The target is a TGS domain-containing protein from a Thermoplasmatales archaeon.

Target sequence, possibly a single domain of the protein: MKIQVKTLPENTIKEYSIQKSSTIEKLFKQMKLKPDAVIALRNNQPIPLTETLQENEEITIIKIASGG

Starting nanobody (VHH) binder, numbered sequentially along the chain: QVQLVESGGGLVQAGDSLRLSCAASGRTDGSHFMGWFRQALGKEREFVAVINWSSGATYYTDSVKGRFTISRDNAKNTVYLQMNSLKPEDTAVYYCARIVYYYDPYTGSATYITYWGQGTQVTVSS

Modelled complex:
């Protein structure tokens, strides 16, 4: 299945191919993202990492720099 | 049983400033973010600003960048939103959010749980 991922602050949209019934957590692992350094939004709302991704949806990932 | 309490909203003129406060109760011993979302009449709730509670790192939506500042007071478990140069398009109900990241090392799984405040009205007249 395919999804659209908008990444901030870069403001870029990329398509990712993932297994059907994948969660946001699986997407983060494929993208090598640390969950405590990013926020995932669907329709501008924070969503649980256990939420299942849907075909051709757009999710937004806000990358928040870890100050250390 | 209060978890998040917003204050500081009101009616102001374009160009004015307001400061919103959100006091959080309960435990904060996990990784978490605090932030502000807003919902204008007839629109969906939208992201405004967020702060990583541990690091202090911030991120702002483009329409408020340079005008709004999010900050925190760790001792009071309180997040603030300083809103300068307000515009009529900033008119909305502003919601405080606490986004808690839980990681279970036993299962290797993680999730966010989001707690919402009740909202405070900000109205900016032209």
């Amino acid at each position: 299945m395919k999804i659209q991922v908008k990444t901030l602050p870069e403001n870029t949209i990329k398509e990712y191919s993932i297994q059907k019934s994948s969660t946001i957590e699986k997407l983060f692992k494929q993208m090598k993202l640390k969950p405590d350094a990013v926020i995932a939004l669907r329709n501008n709302q924070p969503i649980p990492l256990t939420e299942t991704l849907q075909e051709n949806e757009e999710i937004t990932i806000i990358k928040i720099a870890s100050g250390g | 049983q209060v978890q998040l309490v917003e204050s500081g909203g009101g009616l102001v003129q374009a160009g004015d400033s307001l400061r919103l406060s959100c006091a959080a109760s309960g435990r904060t011993d996990g990784s978490h973010f605090m932030g502000w979302f807003r919902q204008a009449l007839g629109k969906e709730r939208e992201f405004v600003a967020v702060i990583n509670w541990s690091s202090g790192a911030t991120y702002y939506t483009d329409s408020v960048k340079g005008r709004f500042t999010i900050s925190r007071d760790n001792a009071k478990n309180t997040v603030y939103l300083q809103m300068n140069s307000l515009k009529p398009e900033d008119t909305a109900v502003y919601y405080c959010a606490r986004i808690v990241y839980y990681y279970d090392p036993y299962t290797g799984s993680a999730t966010y749980i989001t707690y919402w405040g009740q909202g405070t009205q900000v109205t900016v007249s032209s």

All structures and effects on binding described here are computed rather than measured, and reflect how a structure prediction model judges each interface.

The first design makes the swaps S55Q+I99V, in CDR2 and CDR3 of the binder. The starting nanobody, which serves as the reference until a design improves on it, cannot be placed reliably on the target, so neither old residue has assignable contacts. The pair is predicted to make little difference. The placement remains uncertain, and neither swap is kept.

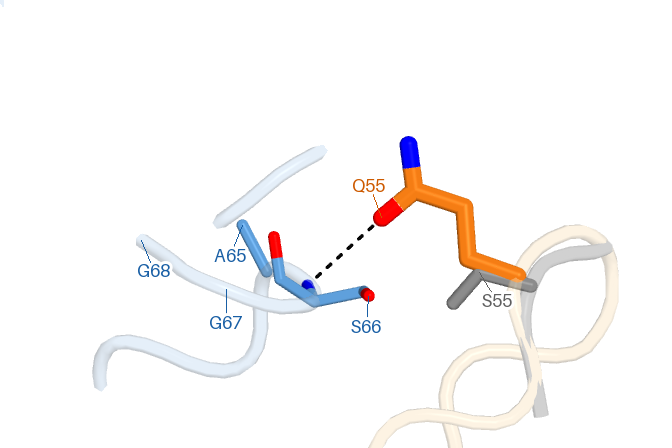
Binder swap S55Q beside target A65, S66, G67 and G68, with the old side chain gray, the new one orange and target residues blue, as in every close-up. The close-ups each come from a single predicted structure, whose polar contacts are dashed; a bond that most other predictions lack is treated as absent in the text.

Next comes S109H in CDR3, again at a serine with no assignable partner. This swap is expected to help, and the design becomes the reference. The binder now adopts a defined pose in which H109 hydrogen-bonds to E25 on a target helix. Histidine reaches farther than serine and can donate a hydrogen bond to a carboxylate, which may anchor the loop.

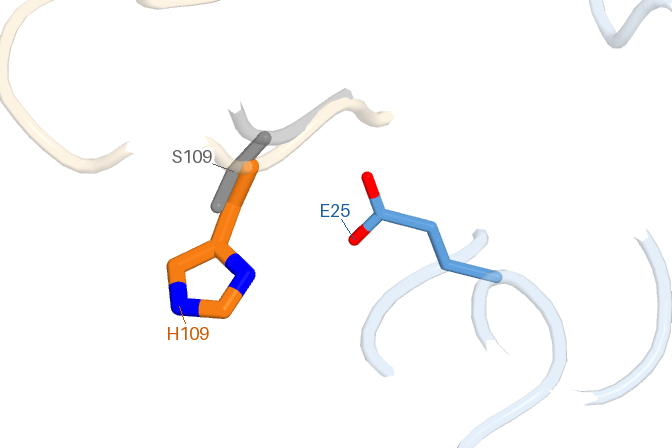
Binder swap S109H with target E25.

F33L+A57L changes a CDR1 phenylalanine that lies against target D36, A37, V38, I39 and I64, and a CDR2 alanine that also meets target I64. The pair is predicted to destabilize the complex and is dropped. No reliable pose remains. Loss of the broad aromatic surface, crowding at position 57, or both could be responsible.

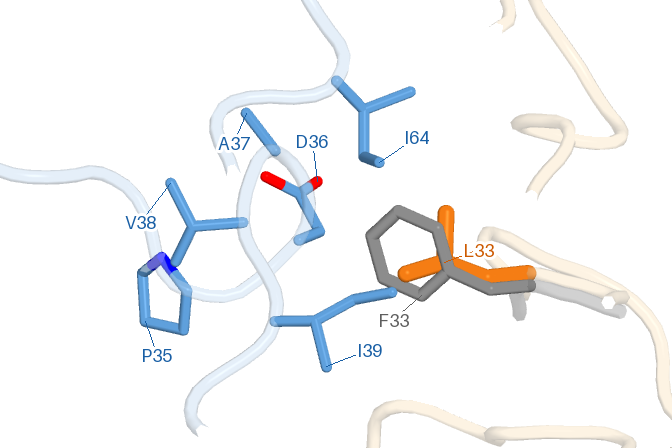
Binder swap F33L among target P35, D36, A37, V38, I39 and I64.

A57G removes the CDR2 methyl group that rests on target I64. The swap is predicted to be harmless but brings no gain, so the reference stands. G57 only grazes target I64 and A65, suggesting that the methyl contact contributes little.

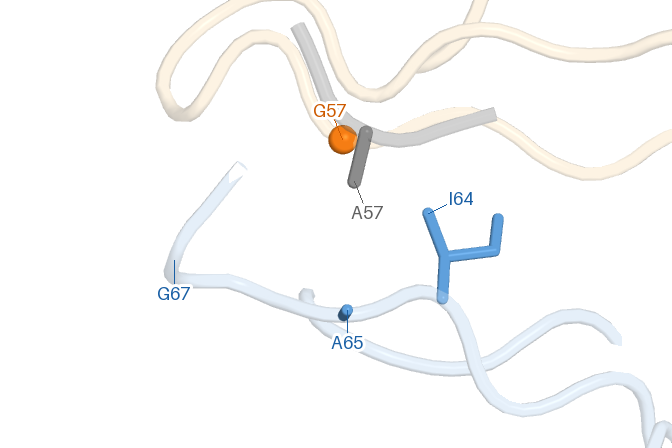
Binder swap A57G near target I64, A65 and G67.

F33N places a small polar amide where the CDR1 ring covers target residues D36 to I39 and I64. It is expected to hurt, and the reference is unchanged. The model can no longer settle on a placement, so with the rest of the binder as it stands, the ring appears to supply needed packing.

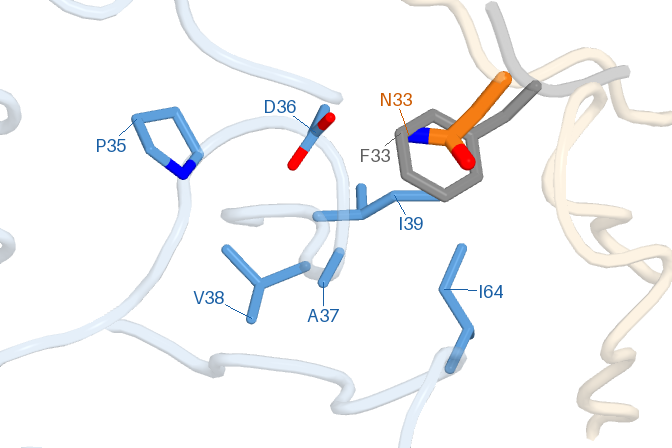
Binder swap F33N with target P35, D36, A37, V38, I39 and I64.

F33N+A57G+Y112S combines the two preceding swaps with one in CDR3. There, Y112 hydrogen-bonds to the backbone of target P35 and V38 and lies against target P35, I39 and L49. The combination is predicted to stabilize the complex greatly, and all three swaps join H109 in the reference.

S112 contacts target L49 and hydrogen-bonds to its backbone, N33 sits on target I39 and I64, and G57 brushes target I64 and A65. Binder N52 and Y101 gain hydrogen bonds to the backbone of target D36 and V38, respectively. Removing two large rings plausibly lets the loops reseat, with Y101 taking over a backbone site from Y112. F33N alone is predicted to be harmful and A57G neutral, so the swaps seem to depend on one another, although Y112S is not tested alone.

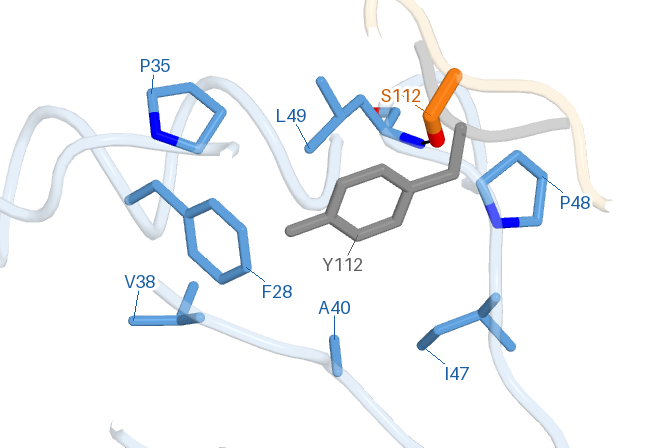
Binder swap Y112S amid target F28, P35, V38, A40, I47, P48 and L49.

S55D puts a negative charge on a CDR2 position that touches target S66. The predicted effect is neutral, and the swap is not retained. D55 contacts target A65 and S66 and hydrogen-bonds to both the backbone and side chain of the latter. Bonds so near the target chain's end may only just repay the cost of stripping water from a carboxylate.

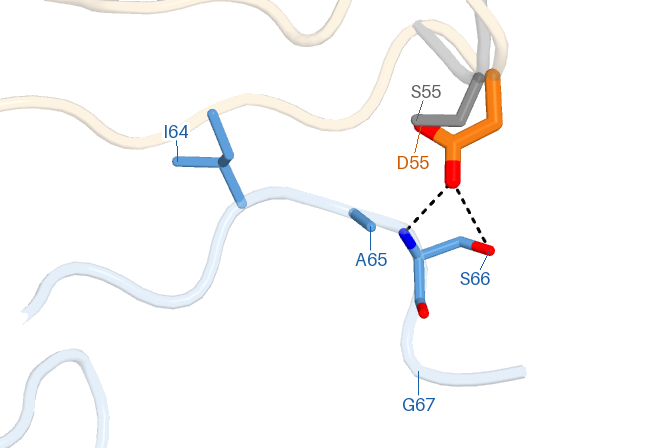
Binder swap S55D alongside target I64, A65, S66 and G67.

S31L+T111I replaces two hydroxyl-bearing residues with hydrophobic ones. S31 in CDR1 touches and hydrogen-bonds to target D36, while T111 in CDR3 scarcely reaches target L49 and T50. The pair is predicted to be helpful and is carried forward.

L31 stays against target D36, and I111 settles on target T50. Binder Y103 gains contact with target P35 and hydrogen bonds to the backbone and side chain of target D36, while binder I99 leaves target P46. Fuller packing may explain the gain, but neither swap can be credited separately.

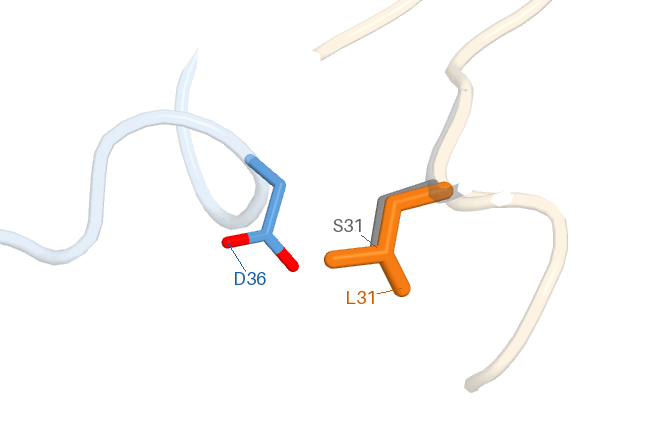
Binder swap S31L next to target D36.

G108D adds an acidic side chain to a CDR3 glycine that lightly touches target E25 and K29. It is expected neither to help nor to hurt, and glycine stays. D108 finds no stable partner. Binder Y103 also loses its contacts with target P35 and D36, which suggests that they are dispensable.

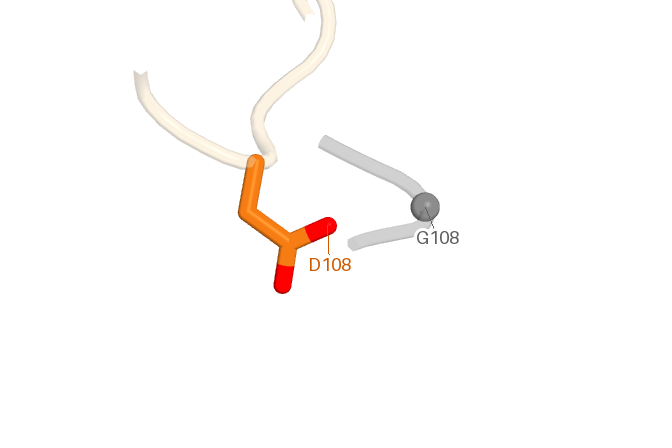
Binder swap G108D, with the old binder laid onto the new pose and no target residue close enough to draw.

N33F+H109S+S112R restores two starting residues and introduces an arginine. In the reference, N33 hydrogen-bonds to the backbone of target D36 and contacts target I39 and I64, H109 bonds to target E25, and S112 bonds to the backbone of target L49. The design is predicted to be very harmful and is discarded. It has no dependable pose, probably because three polar anchors change at once and bulk returns to positions 33 and 112.

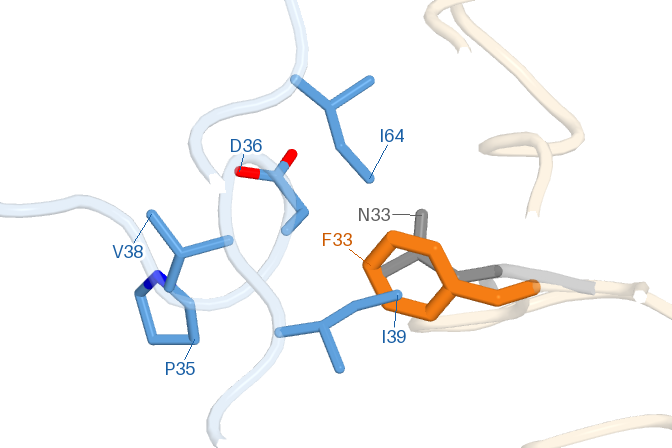
Binder swap N33F among target P35, D36, V38, I39 and I64.

V50T+G57S+Y101D spans two loops. In CDR2, V50 rests on target I39 and I64, and G57 skims the latter. In CDR3, Y101 lies against target P35 and D36 and bonds to the backbone of target V38. Together the swaps are expected to hurt severely, so none is kept. The placement becomes uncertain. Trading a ring for a short carboxylate near the acidic target D36 is a plausible cause, though the other swaps may contribute.

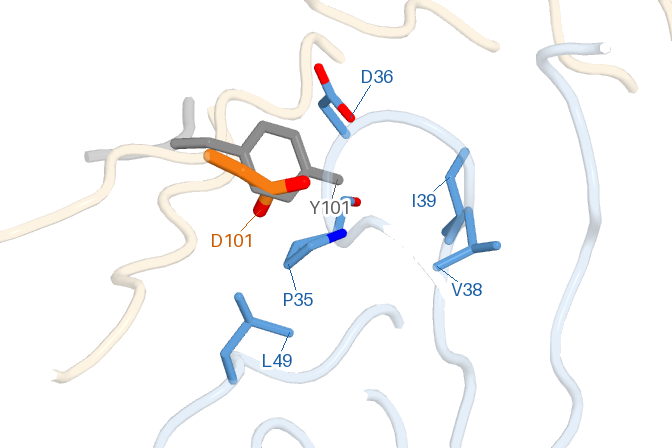
Binder swap Y101D with target P35, D36, V38, I39 and L49.

G57D changes only the CDR2 glycine at the edge of target I64. Aspartate is predicted to be harmless here, without displacing the reference. It contacts target I64 and A65, but binder N33 loses target I39, and the backbone of framework F47 loses a hydrogen bond to target N44. These gains and losses may cancel.

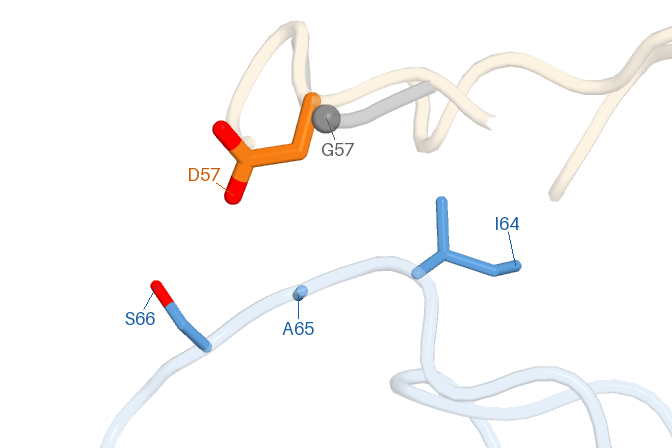
Binder swap G57D beside target I64, A65 and S66.

G57F+Y101R+Y103L alters the same glycine and two CDR3 tyrosines. Both rings touch target P35, with Y101 hydrogen-bonding to target V38 and Y103 to target D36. The set is predicted to destabilize the complex strongly and is rejected. With no reliable pose, the cause is unresolved, but arginine may fail to reproduce the fit of Y101, and phenylalanine may crowd CDR2.

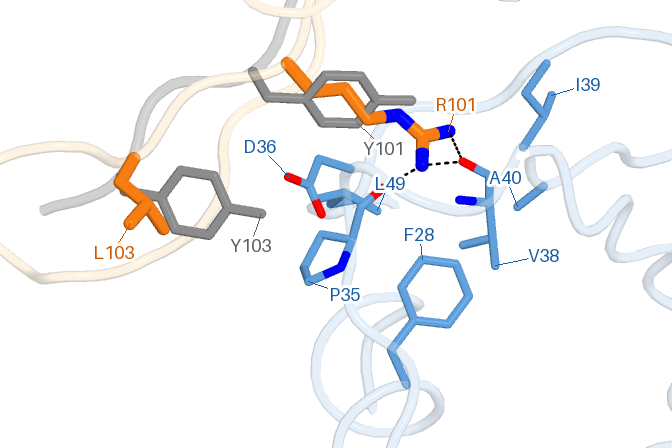
Binder swaps Y101R+Y103L with target F28, P35, D36, V38, I39, A40 and L49.

L31T returns a hydroxyl to the CDR1 position where leucine leans on target D36. The swap is predicted to be harmful, so leucine remains. T31 keeps that contact and adds a hydrogen bond to it. However, binder Y103 loses target P35 and its bond to the D36 backbone, and binder F47 loses its bond to target N44. Both serine and threonine bond to target D36 in less favored designs, so leucine's shape may matter more than that bond.

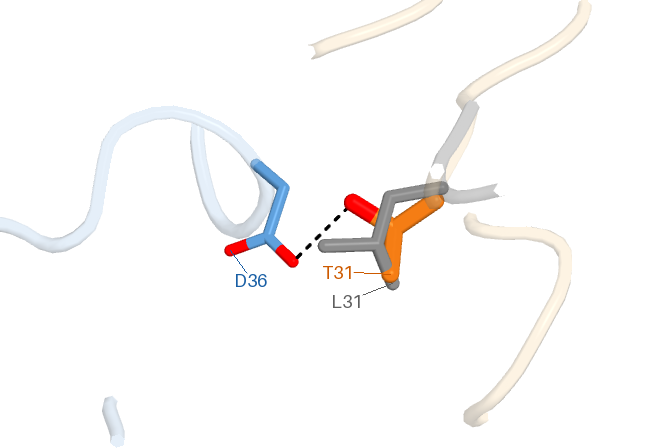
Binder swap L31T against target D36.

N52R+G57R+Y101P puts two arginines in CDR2 and a proline in CDR3. N52 bonds to the backbone of target D36 and touches target I64, which G57 also grazes, while Y101 covers target P35 and D36 and bonds to target V38. This design is expected to hurt a great deal and is set aside. No credible pose emerges. Two bonds to the target backbone are probably lost, and proline may also distort CDR3.

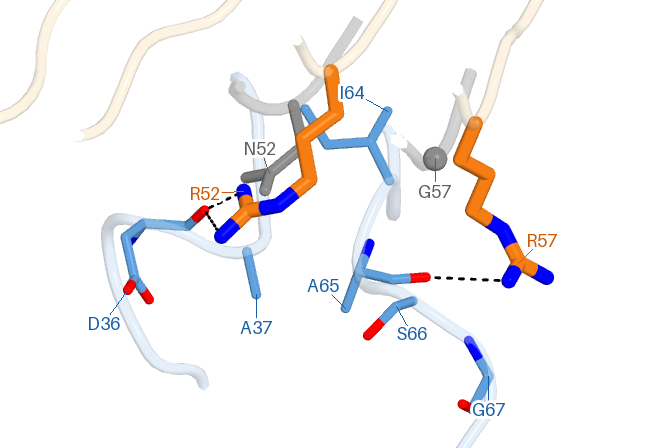
Binder swaps N52R+G57R near target D36, A37, I64, A65, S66 and G67.

I99L moves the branch point of a CDR3 side chain that contacts target I39. It is predicted to destabilize the complex, and isoleucine is retained. L99 meets target P46 instead. Binder N33 loses target I39, binder Y103 loses target P35, and binder F47 loses its bond to target N44. Even at constant size, a change of shape appears able to shift the surrounding interface.

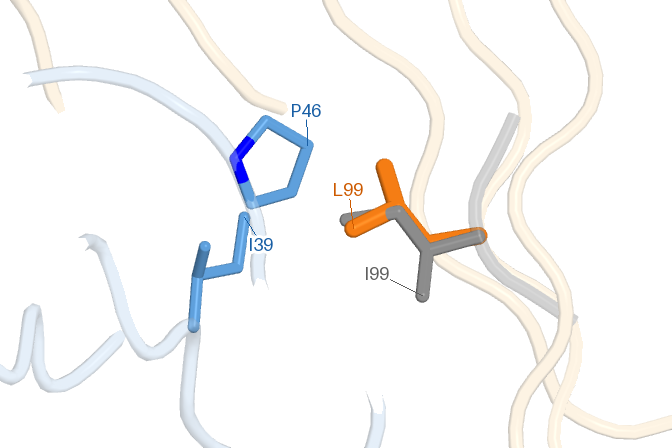
Binder swap I99L with target I39 and P46.

V50M lengthens the CDR2 side chain that sits on target I39 and I64. The swap is expected to help and enters the reference. M50 contacts the same two isoleucines, binder S55 gains a hydrogen bond to the backbone of target A65, and binder I99 gives up target I39. Flexible methionine may fill this hydrophobic patch better than valine does.

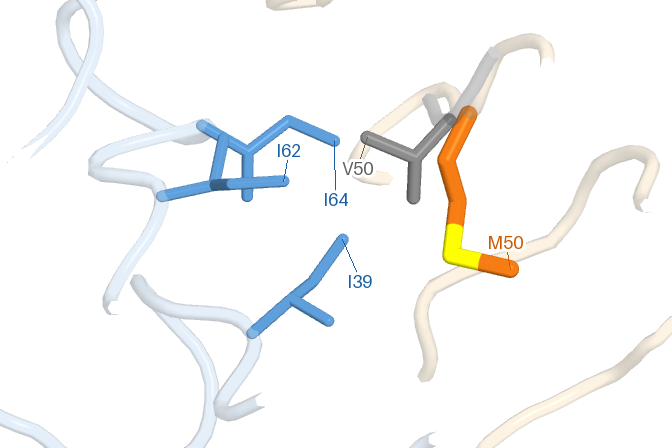
Binder swap V50M against target I39, I62 and I64.

L31F+G57T+S112A changes one residue in each CDR. L31 touches target D36, G57 has glancing contacts with target I64, A65 and G68, and S112 touches target L49 and bonds to its backbone. The trio is predicted to be highly harmful and is not adopted. The binder loses its defined placement. Alanine cannot make the serine's side-chain hydrogen bond, but added bulk at positions 31 or 57 could matter as much.

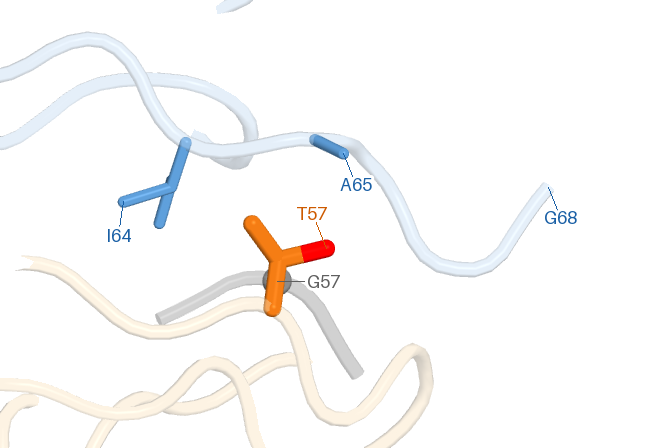
Binder swap G57T near target I64, A65 and G68.

The best design overall is the reference established by V50M, which carries S31L+F33N+V50M+A57G+S109H+T111I+Y112S. These swaps are predicted to stabilize the complex greatly relative to the start, and the interface is modelled with confidence.

Final sequence: QVQLVESGGGLVQAGDSLRLSCAASGRTDGLHNMGWFRQALGKEREFVAMINWSSGGTYYTDSVKGRFTISRDNAKNTVYLQMNSLKPEDTAVYYCARIVYYYDPYTGHAISITYWGQGTQVTVSS

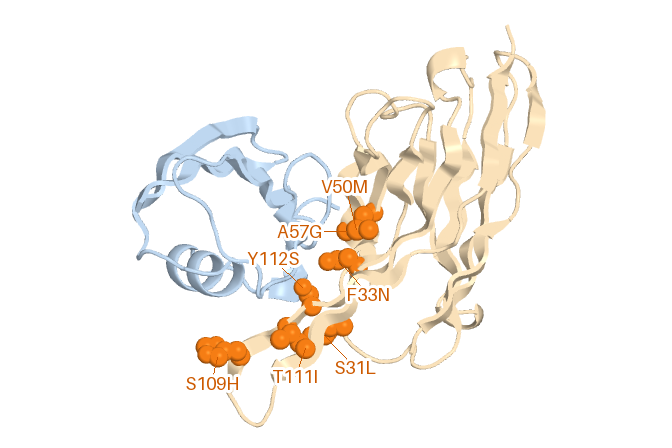
The whole final complex, with the target pale blue, the binder pale orange and side chains that differ from the start as orange spheres.

The predictions favor a binder that covers the target's hydrophobic strand residues and places hydrogen bonds around them. Methionine suits binder position 50, over target I39 and I64. Framework F37, F47 and W116 together cover target L41, P46 and I62, and binder Y59 meets target L8, P9 and I62, although none of these four is varied. Leucine is favored over threonine at binder position 31 and isoleucine over leucine at 99, while I111 adds contact with target T50.

The favored polar contacts mostly address the target backbone: binder N33 and N52 bond to target D36, binder Y101 to target V38, binder S112 to target L49, and binder S55 to target A65. Histidine at binder position 109 supplies a partner for target E25. The small residues at 33 and 112 are favored as a set with G57, whereas N33 alone is not.

The predictions argue against restoring bulk at 33 and 112 in this arrangement, and against replacing Y101 or S112, though that evidence comes entirely from combined swaps. Aspartate at 55, 57 or 108 offers no predicted gain, and an extra hydrogen bond is not by itself a reason to expect tighter binding.